The binder covers a patch of strands and loops on a cupin domain-containing protein from a Candidatus Woesearchaeota archaeon, where exposed aromatic side chains lie among charged ones. All structures and effects on binding described here are computed, not measured.

Target sequence: MKKLSLSELNFEERYTYVKNIPFDEKDLNCKGSKFQIVKFKPQTNIKPHYHKKTNEIFYILKGNGAIILNNIKFRCKPDDFFLCEPNDVHEFVNDTNEEFVILIFKTNEEEGDMYWV

Starting 75-residue minibinder: NGIKMSDLSKKEMLLILLDLKDFGLGNDEIMMEVFEKMYEELKDTPEFKEAAAGFNMSENDFIFLFLDFAIKKLQ

Computed backbone of the complex, before any changes:
């Protein structure tokens, strides 16, 4: 049994965001699974991409950024959530002045399963 | 944004390569310039040729192999 709070996490730096992986496939006892938190910096975006095998759940924890799924733009608010299936092209946009915080849960992830458009 | 690649620190270049590995290549000009510069500098080095030797791989797999190599060089 493991219990964590968001305030306890130490986030790894990236160029446009910070991330932490509280539970990985070893914790979940399921290969290709991952429970991660991503905080997108103000005025940043992640370019469109898709996976051939990985499923993702996006759960919005904070902020009002946008998610573009298969060219459909969804303005987000906290407690919105999405299922992103294989071949779904997705893009994250934080066009706000606040952080955009997303829980990303993955299944069936394999190394290198990322494709660009 | 008026940031040029020549203004980027080694740490910023590392963070860009890590960003690209996490979310893939795209059309962000500065991030793609970093990728392309690193590729031109490293593609013909003996170390990279050895790392890539003997692999029959897709373009996508090759890109991730290269990103791992380049990240290690900047660390």
């Amino acid at each position: 049994m493991k219990k964590l709070s968001l305030s306890e996490l130490n986030f790894e730096e990236r160029y446009t965001y910070v991330k932490n992986i509280p539970f990985d496939e070893k914790d979940l006892n399921c290969k290709g699974s991952k429970f991660q938190i991503v905080k997108f910096k103000p005025q940043t975006n992640i370019k469109p991409h898709y996976h051939k095998k990985t499923n993702e759940i996006f759960y919005i924890l904070k902020g009002n950024g946008a998610i573009i799924l298969n060219n459909i733009k969804f303005r987000c608010k906290p407690d919105d959530f999405f299922l992103c299936e294989p071949n779904d092209v997705h893009e994250f946009v934080n066009d706000t002045n606040e952080e955009f915080v997303i829980l990303i849960f993955k299944t069936n992830e394999e190394e290198g399963d990322m494709y660009w458009v | 944004n008026g940031i040029k690649m020549s203004d980027l620190s080694k740490k910023e270049m590392l963070l860009i390569l890590l960003d690209l590995k996490d979310f893939g290549l795209g059309n962000d000009e500065i991030m793609m310039e970093v990728f392309e510069k690193m590729y031109e500098e490293l593609k013909d080095t003996p170390e990279f040729k050895e790392a890539a030797a003997g692999f029959n791989m897709s373009e996508n797999d090759f890109i991730f192999l290269f990103l791992d190599f380049a990240i290690k060089k900047l660390q």

At the outset, the binder's helix 1 runs along target residues Glu13 to Lys19, while its helix 4 meets the target's C-terminal loop around Met114 and Trp116. Each candidate makes one swap in the current lead, initially the starting design, and is compared with it.

## Candidate 1: M31Q

Met31, in binder helix 2, rests against the target's Tyr15. The swap is predicted to be neutral and is not kept. Gln31 only grazes target Thr16, and binder Asp19 gains a hydrogen bond to the Tyr15 backbone while some loop contacts lapse. The methionine's packing appears dispensable.

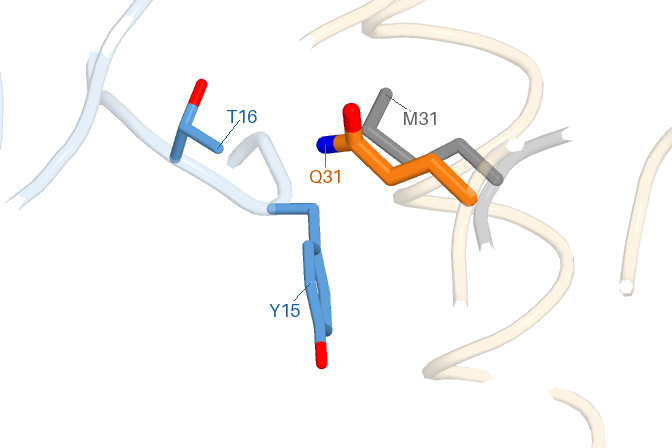
M31Q near target Tyr15 and Thr16, with the old side chain in gray, the new one in orange and target residues in blue. In every panel, a dashed line is a polar contact in that particular model; the text follows the consensus of the predictions, so the two can differ.

## Candidate 2: D19E

In binder helix 1, Asp19 packs against target Tyr15 and Tyr17 and hydrogen-bonds to Thr16, including its backbone. With glutamate, the modelled interaction gets much stronger, and this candidate becomes the current lead. Glu19 keeps those hydrogen bonds, adds one to the Tyr15 backbone and lies against Arg14, Thr16 and Tyr17. Its extra methylene probably lets the carboxylate reach the target's main chain more comfortably.

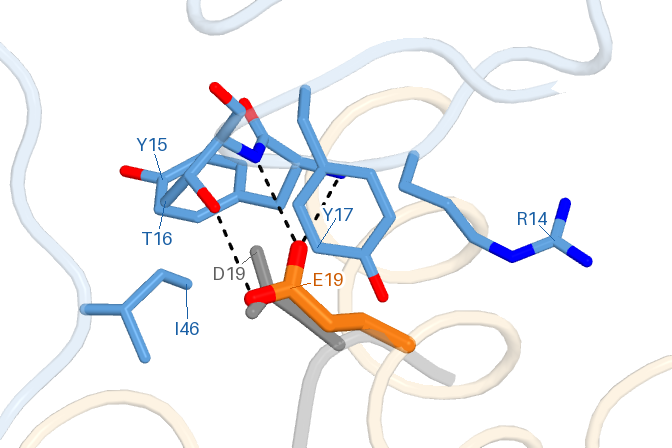
D19E with target Arg14, Tyr15, Thr16 and Tyr17.

## Candidate 3: L15E

Leu15 of binder helix 1 lies across target Glu13, Arg14 and Tyr15. Glutamate here is predicted to be deleterious. It touches the same residues but brings a negative charge close to Glu13, and the binder loses both its Lys11 salt bridge to Glu13 and its Glu12 contact with Tyr15. Repulsion may add to the cost of removing a hydrophobic side chain.

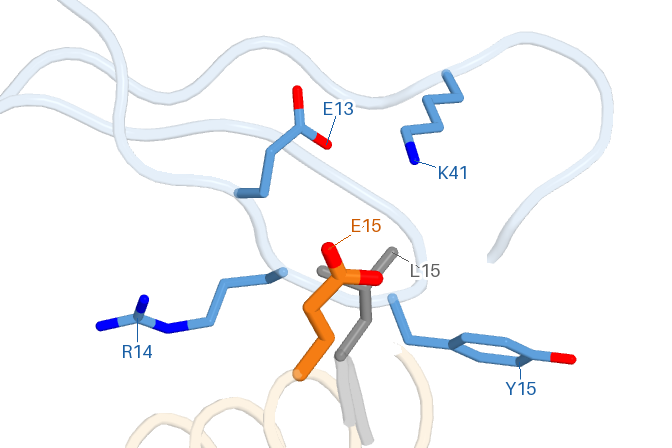
L15E with target Glu13, Arg14 and Tyr15.

## Candidate 4: E19Y

The binder's Glu19 is hydrogen-bonded to the main chain of target Tyr15 and Thr16. Tyrosine makes the modelled interaction much weaker. No reliable binding pose emerges, so new contacts cannot be assigned, but a bulky ring is unlikely to reproduce the carboxylate's bonds.

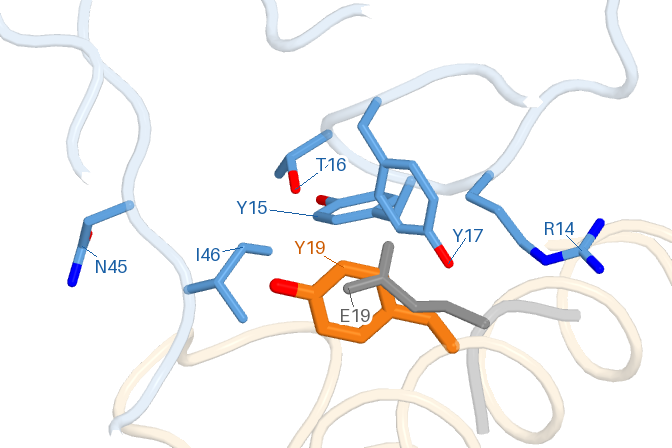
E19Y with target Arg14, Tyr15, Thr16 and Tyr17.

## Candidate 5: D22R

Asp22, further along binder helix 1, forms salt bridges with target Arg14 and Lys19 and a hydrogen bond with Tyr17. Reversing its charge is predicted to be strongly deleterious. The complex cannot be placed with confidence, plausibly because arginine removes both salt bridges and presents a positive charge to a positive patch.

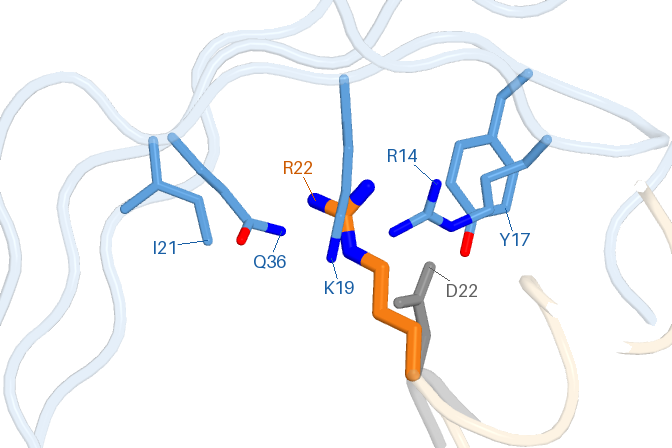
D22R, with the variant laid onto the earlier design's pose, near target Arg14, Tyr17 and Lys19.

## Candidate 6: L15K

This swap puts lysine where the binder's Leu15 covers target Glu13, Arg14 and Tyr15. The modelled interaction gets weaker. Lys15 forms a salt bridge with Glu13, but binder Lys11 loses its own, and neither Lys15 nor binder Glu12 packs on Tyr15. The new ion pair seems merely to replace an existing one, at the expense of packing.

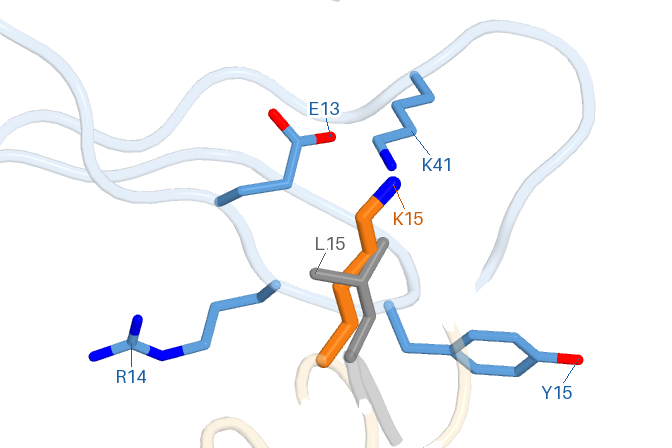
L15K with target Glu13, Arg14 and Tyr15.

## Candidate 7: L15R

Arginine now replaces binder Leu15 over the same three target residues, and the predicted effect is deleterious. Arg15 touches Glu13 and Arg14 but not Tyr15, and the contacts made by binder Lys11 and Glu12 disappear again. Since charges of either sign fare worse, leucine's hydrophobic surface is probably what suits this position.

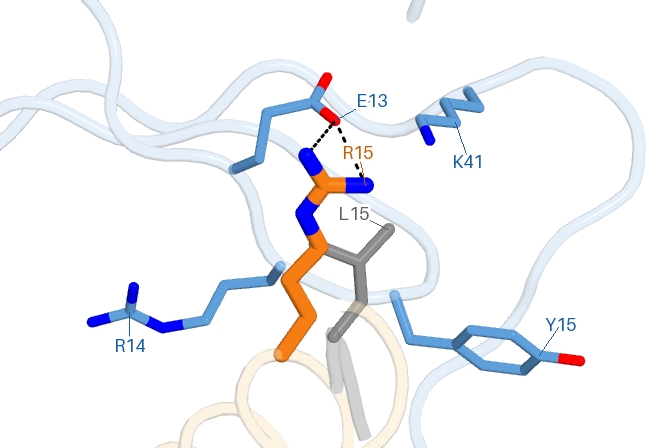
L15R with target Glu13, Arg14 and Tyr15.

## Candidate 8: L18K

Leu18, in binder helix 1, leans on the target's Arg14. Lysine is predicted to be beneficial, and the swap joins D19E in the current lead. Lys18 retains the packing, and its backbone forms a hydrogen bond to Arg14, although binder Asp61 now sits near the like-charged target Glu111. Because any residue could offer that backbone bond, the gain may reflect a small shift in pose rather than lysine's charge.

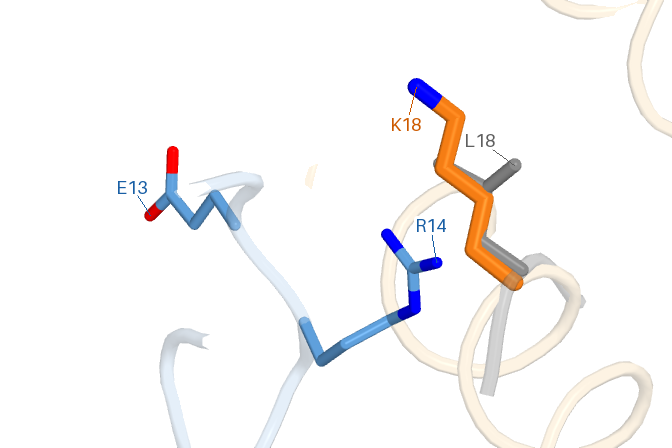
L18K with target Glu13 and Arg14.

## Candidate 9: I16Q

Binder Ile16 packs against the ring of target Tyr15 from helix 1. With glutamine in its place, the modelled interaction is far weaker. Gln16 still touches the tyrosine, but binder Leu8 no longer does, and a new salt bridge from binder Asp28 to target Lys47 does not compensate. A polar amide probably disrupts the hydrophobic surroundings of the ring.

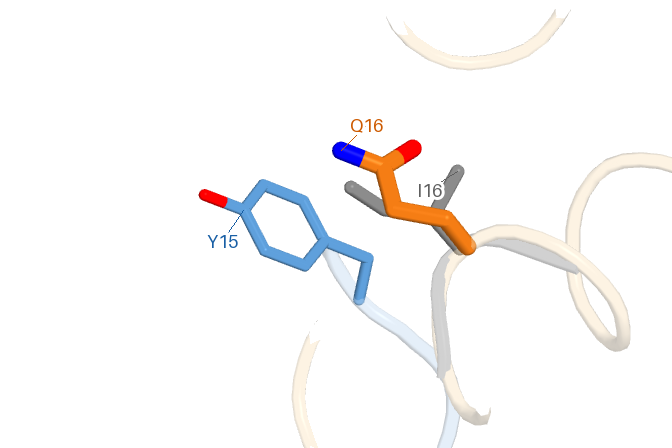
I16Q beside target Tyr15.

## Candidate 10: D22N

The binder's Asp22 pairs with target Arg14 and Lys19 and hydrogen-bonds to Tyr17. Its uncharged counterpart, asparagine, is predicted to be highly deleterious, leaving no trustworthy pose. Asparagine has nearly the same shape, so this result, like D22R, suggests that the negative charge itself is needed.

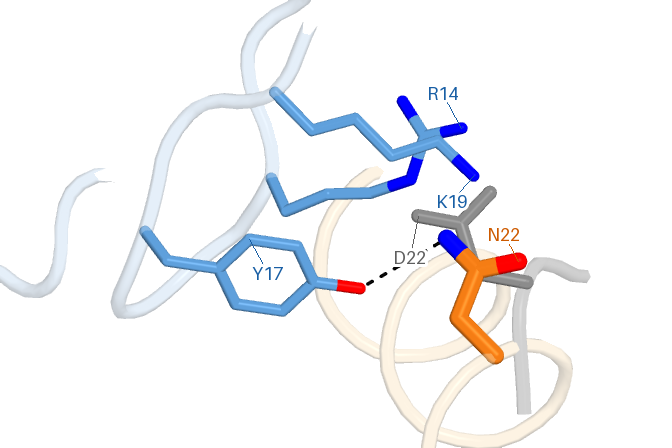
D22N with target Arg14, Tyr17 and Lys19.

## Candidate 11: E12K

Glu12, early in binder helix 1, touches target Tyr15. The charge reversal weakens the modelled interaction. Lys12 keeps that contact, but binder Leu8 leaves Tyr15, binder Phe23 leaves target Met114, and binder Lys18 loses its backbone bond to target Arg14 while their positive charges approach. The cost may come from these scattered shifts, as the local contact does not explain it.

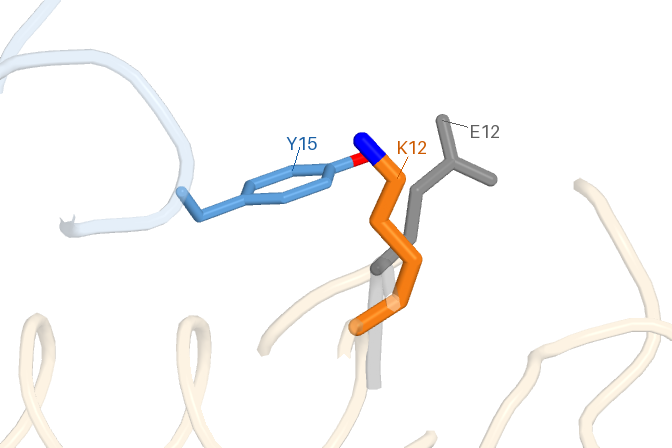
E12K beside target Tyr15.

## Candidate 12: E19H

Histidine replaces binder Glu19, which hydrogen-bonds to target Tyr15 and Thr16 and packs along Arg14, Thr16 and Tyr17. A large deleterious effect is predicted. His19 touches only Tyr17 and makes none of the hydrogen bonds, while binder Leu8 and Glu12 disengage from Tyr15. As with tyrosine, a ring seems unable to stand in for a carboxylate on a flexible chain.

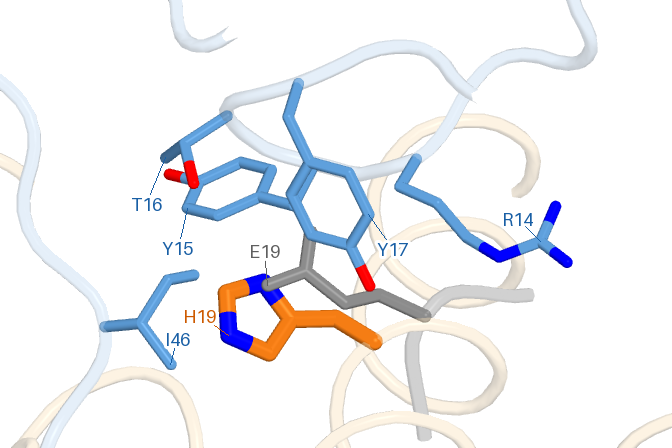
E19H with target Arg14, Tyr15, Thr16 and Tyr17.

## Candidate 13: E19D

This swap restores the starting aspartate where binder Glu19 engages target Arg14 through Tyr17. The modelled interaction gets much weaker, mirroring candidate 2. Asp19 hydrogen-bonds to the same partners, yet it no longer packs on Arg14 or Thr16, and binder Lys18 loses its backbone bond to Arg14. The shorter side chain probably makes its bonds only by drawing the helix into a less favorable position.

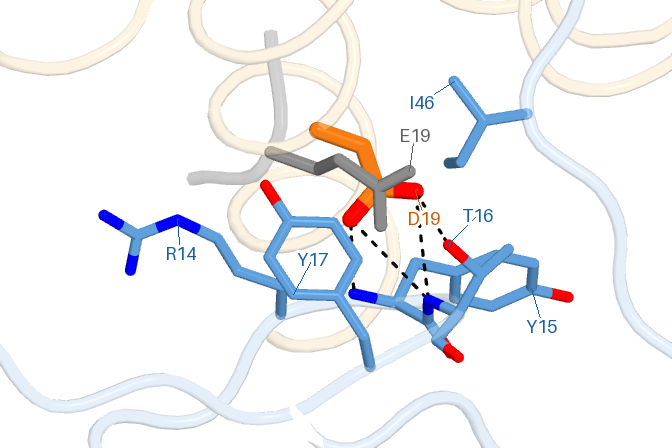
E19D with target Arg14, Tyr15, Thr16 and Tyr17.

## Candidate 14: F64H

In the current lead, Phe64 of binder helix 4 only brushes target Glu111. Histidine is nevertheless predicted to be deleterious. His64 settles against target Gly112, while binder Phe23 loses target Met114 and Trp116 and binder Lys18 loses its bond to Arg14. The phenylalanine may help indirectly, by supporting the binder's core or its orientation.

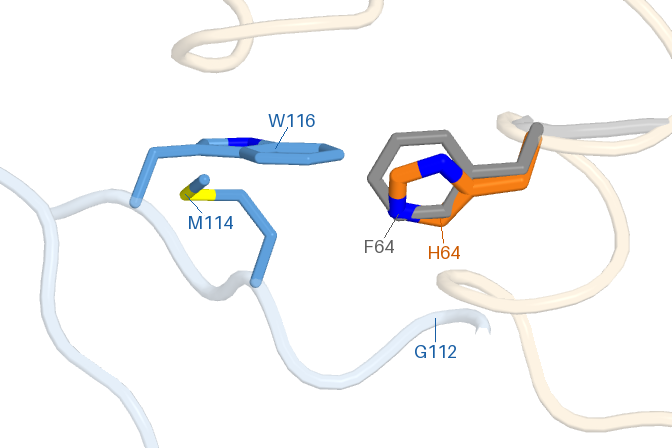
F64H, with the old binder laid onto the new pose, near target Gly112, Met114 and Trp116.

## Candidate 15: I30L

Ile30, in binder helix 2, has no consistent contact with the target. Leucine strengthens the modelled interaction and is carried into the current lead alongside L18K and D19E. Leu30 packs on target Tyr15, with no other contacts changing. Moving the branch point one carbon outward apparently brings hydrophobic surface within reach of the ring.

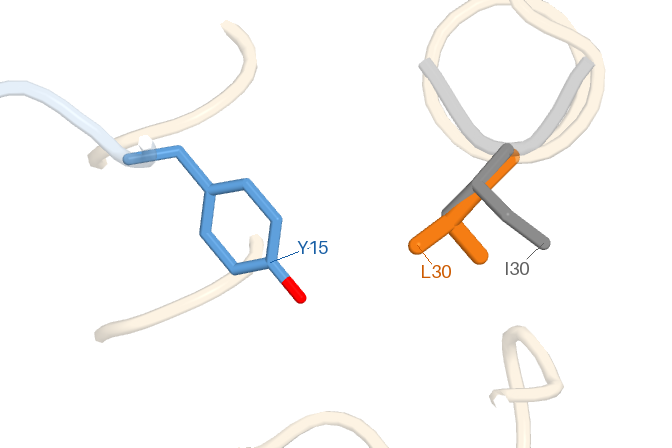
I30L beside target Tyr15.

## Candidate 16: M31F

The binder's Met31 now makes only glancing contact with target Tyr15 and Thr16. Phenylalanine is predicted to be neutral, so methionine stays. Phe31 packs on Tyr15, and the backbone of binder Phe23 gains a hydrogen bond to target Trp116, with no clear benefit. Together with M31Q, this suggests a tolerant position at the edge of the interface.

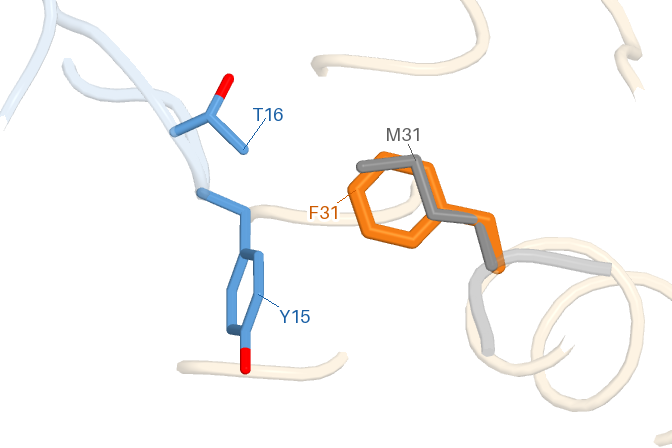
M31F with target Tyr15 and Thr16.

## Candidate 17: F23W

Phe23, at the end of binder helix 1, sits among target Tyr17, Ile46, Met114 and Trp116. Tryptophan leaves the modelled interaction about the same and is not adopted. Trp23 adds a hydrogen bond to Tyr17 and trades the Ile46 contact for one with target His49. The site seems to accommodate either ring, with gains and losses roughly balanced.

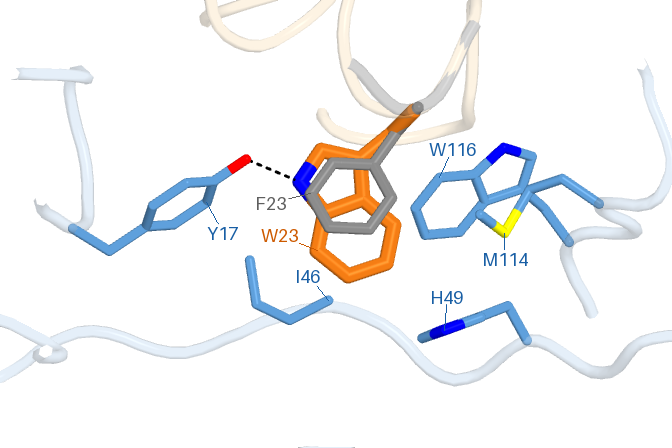
F23W with target Tyr17, Ile46, His49, Met114 and Trp116.

## The final design and what the target favors

The best design overall is candidate 15, which carries L18K/D19E/I30L. Its interface is modelled with confidence, and it is predicted to bind much more strongly than the starting design.

Final sequence: NGIKMSDLSKKEMLLILKELKDFGLGNDELMMEVFEKMYEELKDTPEFKEAAAGFNMSENDFIFLFLDFAIKKLQ

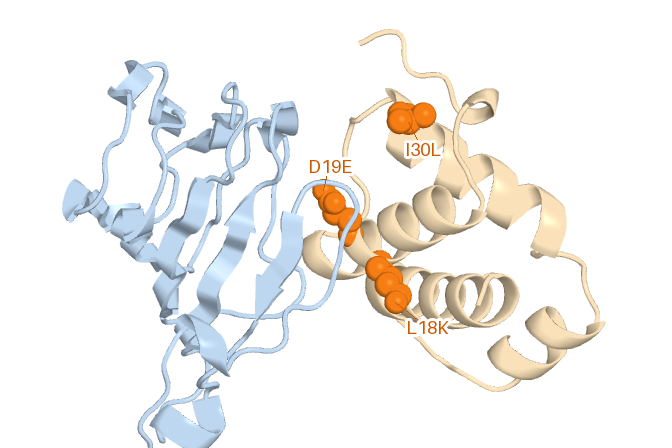
The final complex, with the target in pale blue, the binder in pale orange and the side chains changed by L18K/D19E/I30L as orange spheres.

The predictions favor an interface carried by two acidic residues on binder helix 1. Position 19 needs glutamate, long enough to pack along the target while hydrogen-bonding to the backbone of Tyr15 and Thr16. Position 22 needs a negative charge, supplied here by aspartate, facing target Arg14 and Lys19.

They also favor hydrophobic side chains around target Tyr15, supplied by binder Leu15, Ile16 and Leu30, with Leu8 alongside. Elsewhere on the binder, lysine is preferred to leucine at 18, glutamate to lysine at 12 and phenylalanine to histidine at 64. Position 23 accepts phenylalanine or tryptophan, and position 31 tolerates both polar and aromatic replacements.

The changes to avoid, according to these models, are a ring or a shorter acid at binder position 19, loss of the negative charge at 22, a charge at 15 and a polar amide at 16. A new salt bridge or hydrogen bond does not by itself improve predicted binding, especially when packing around target Tyr15 is lost in exchange.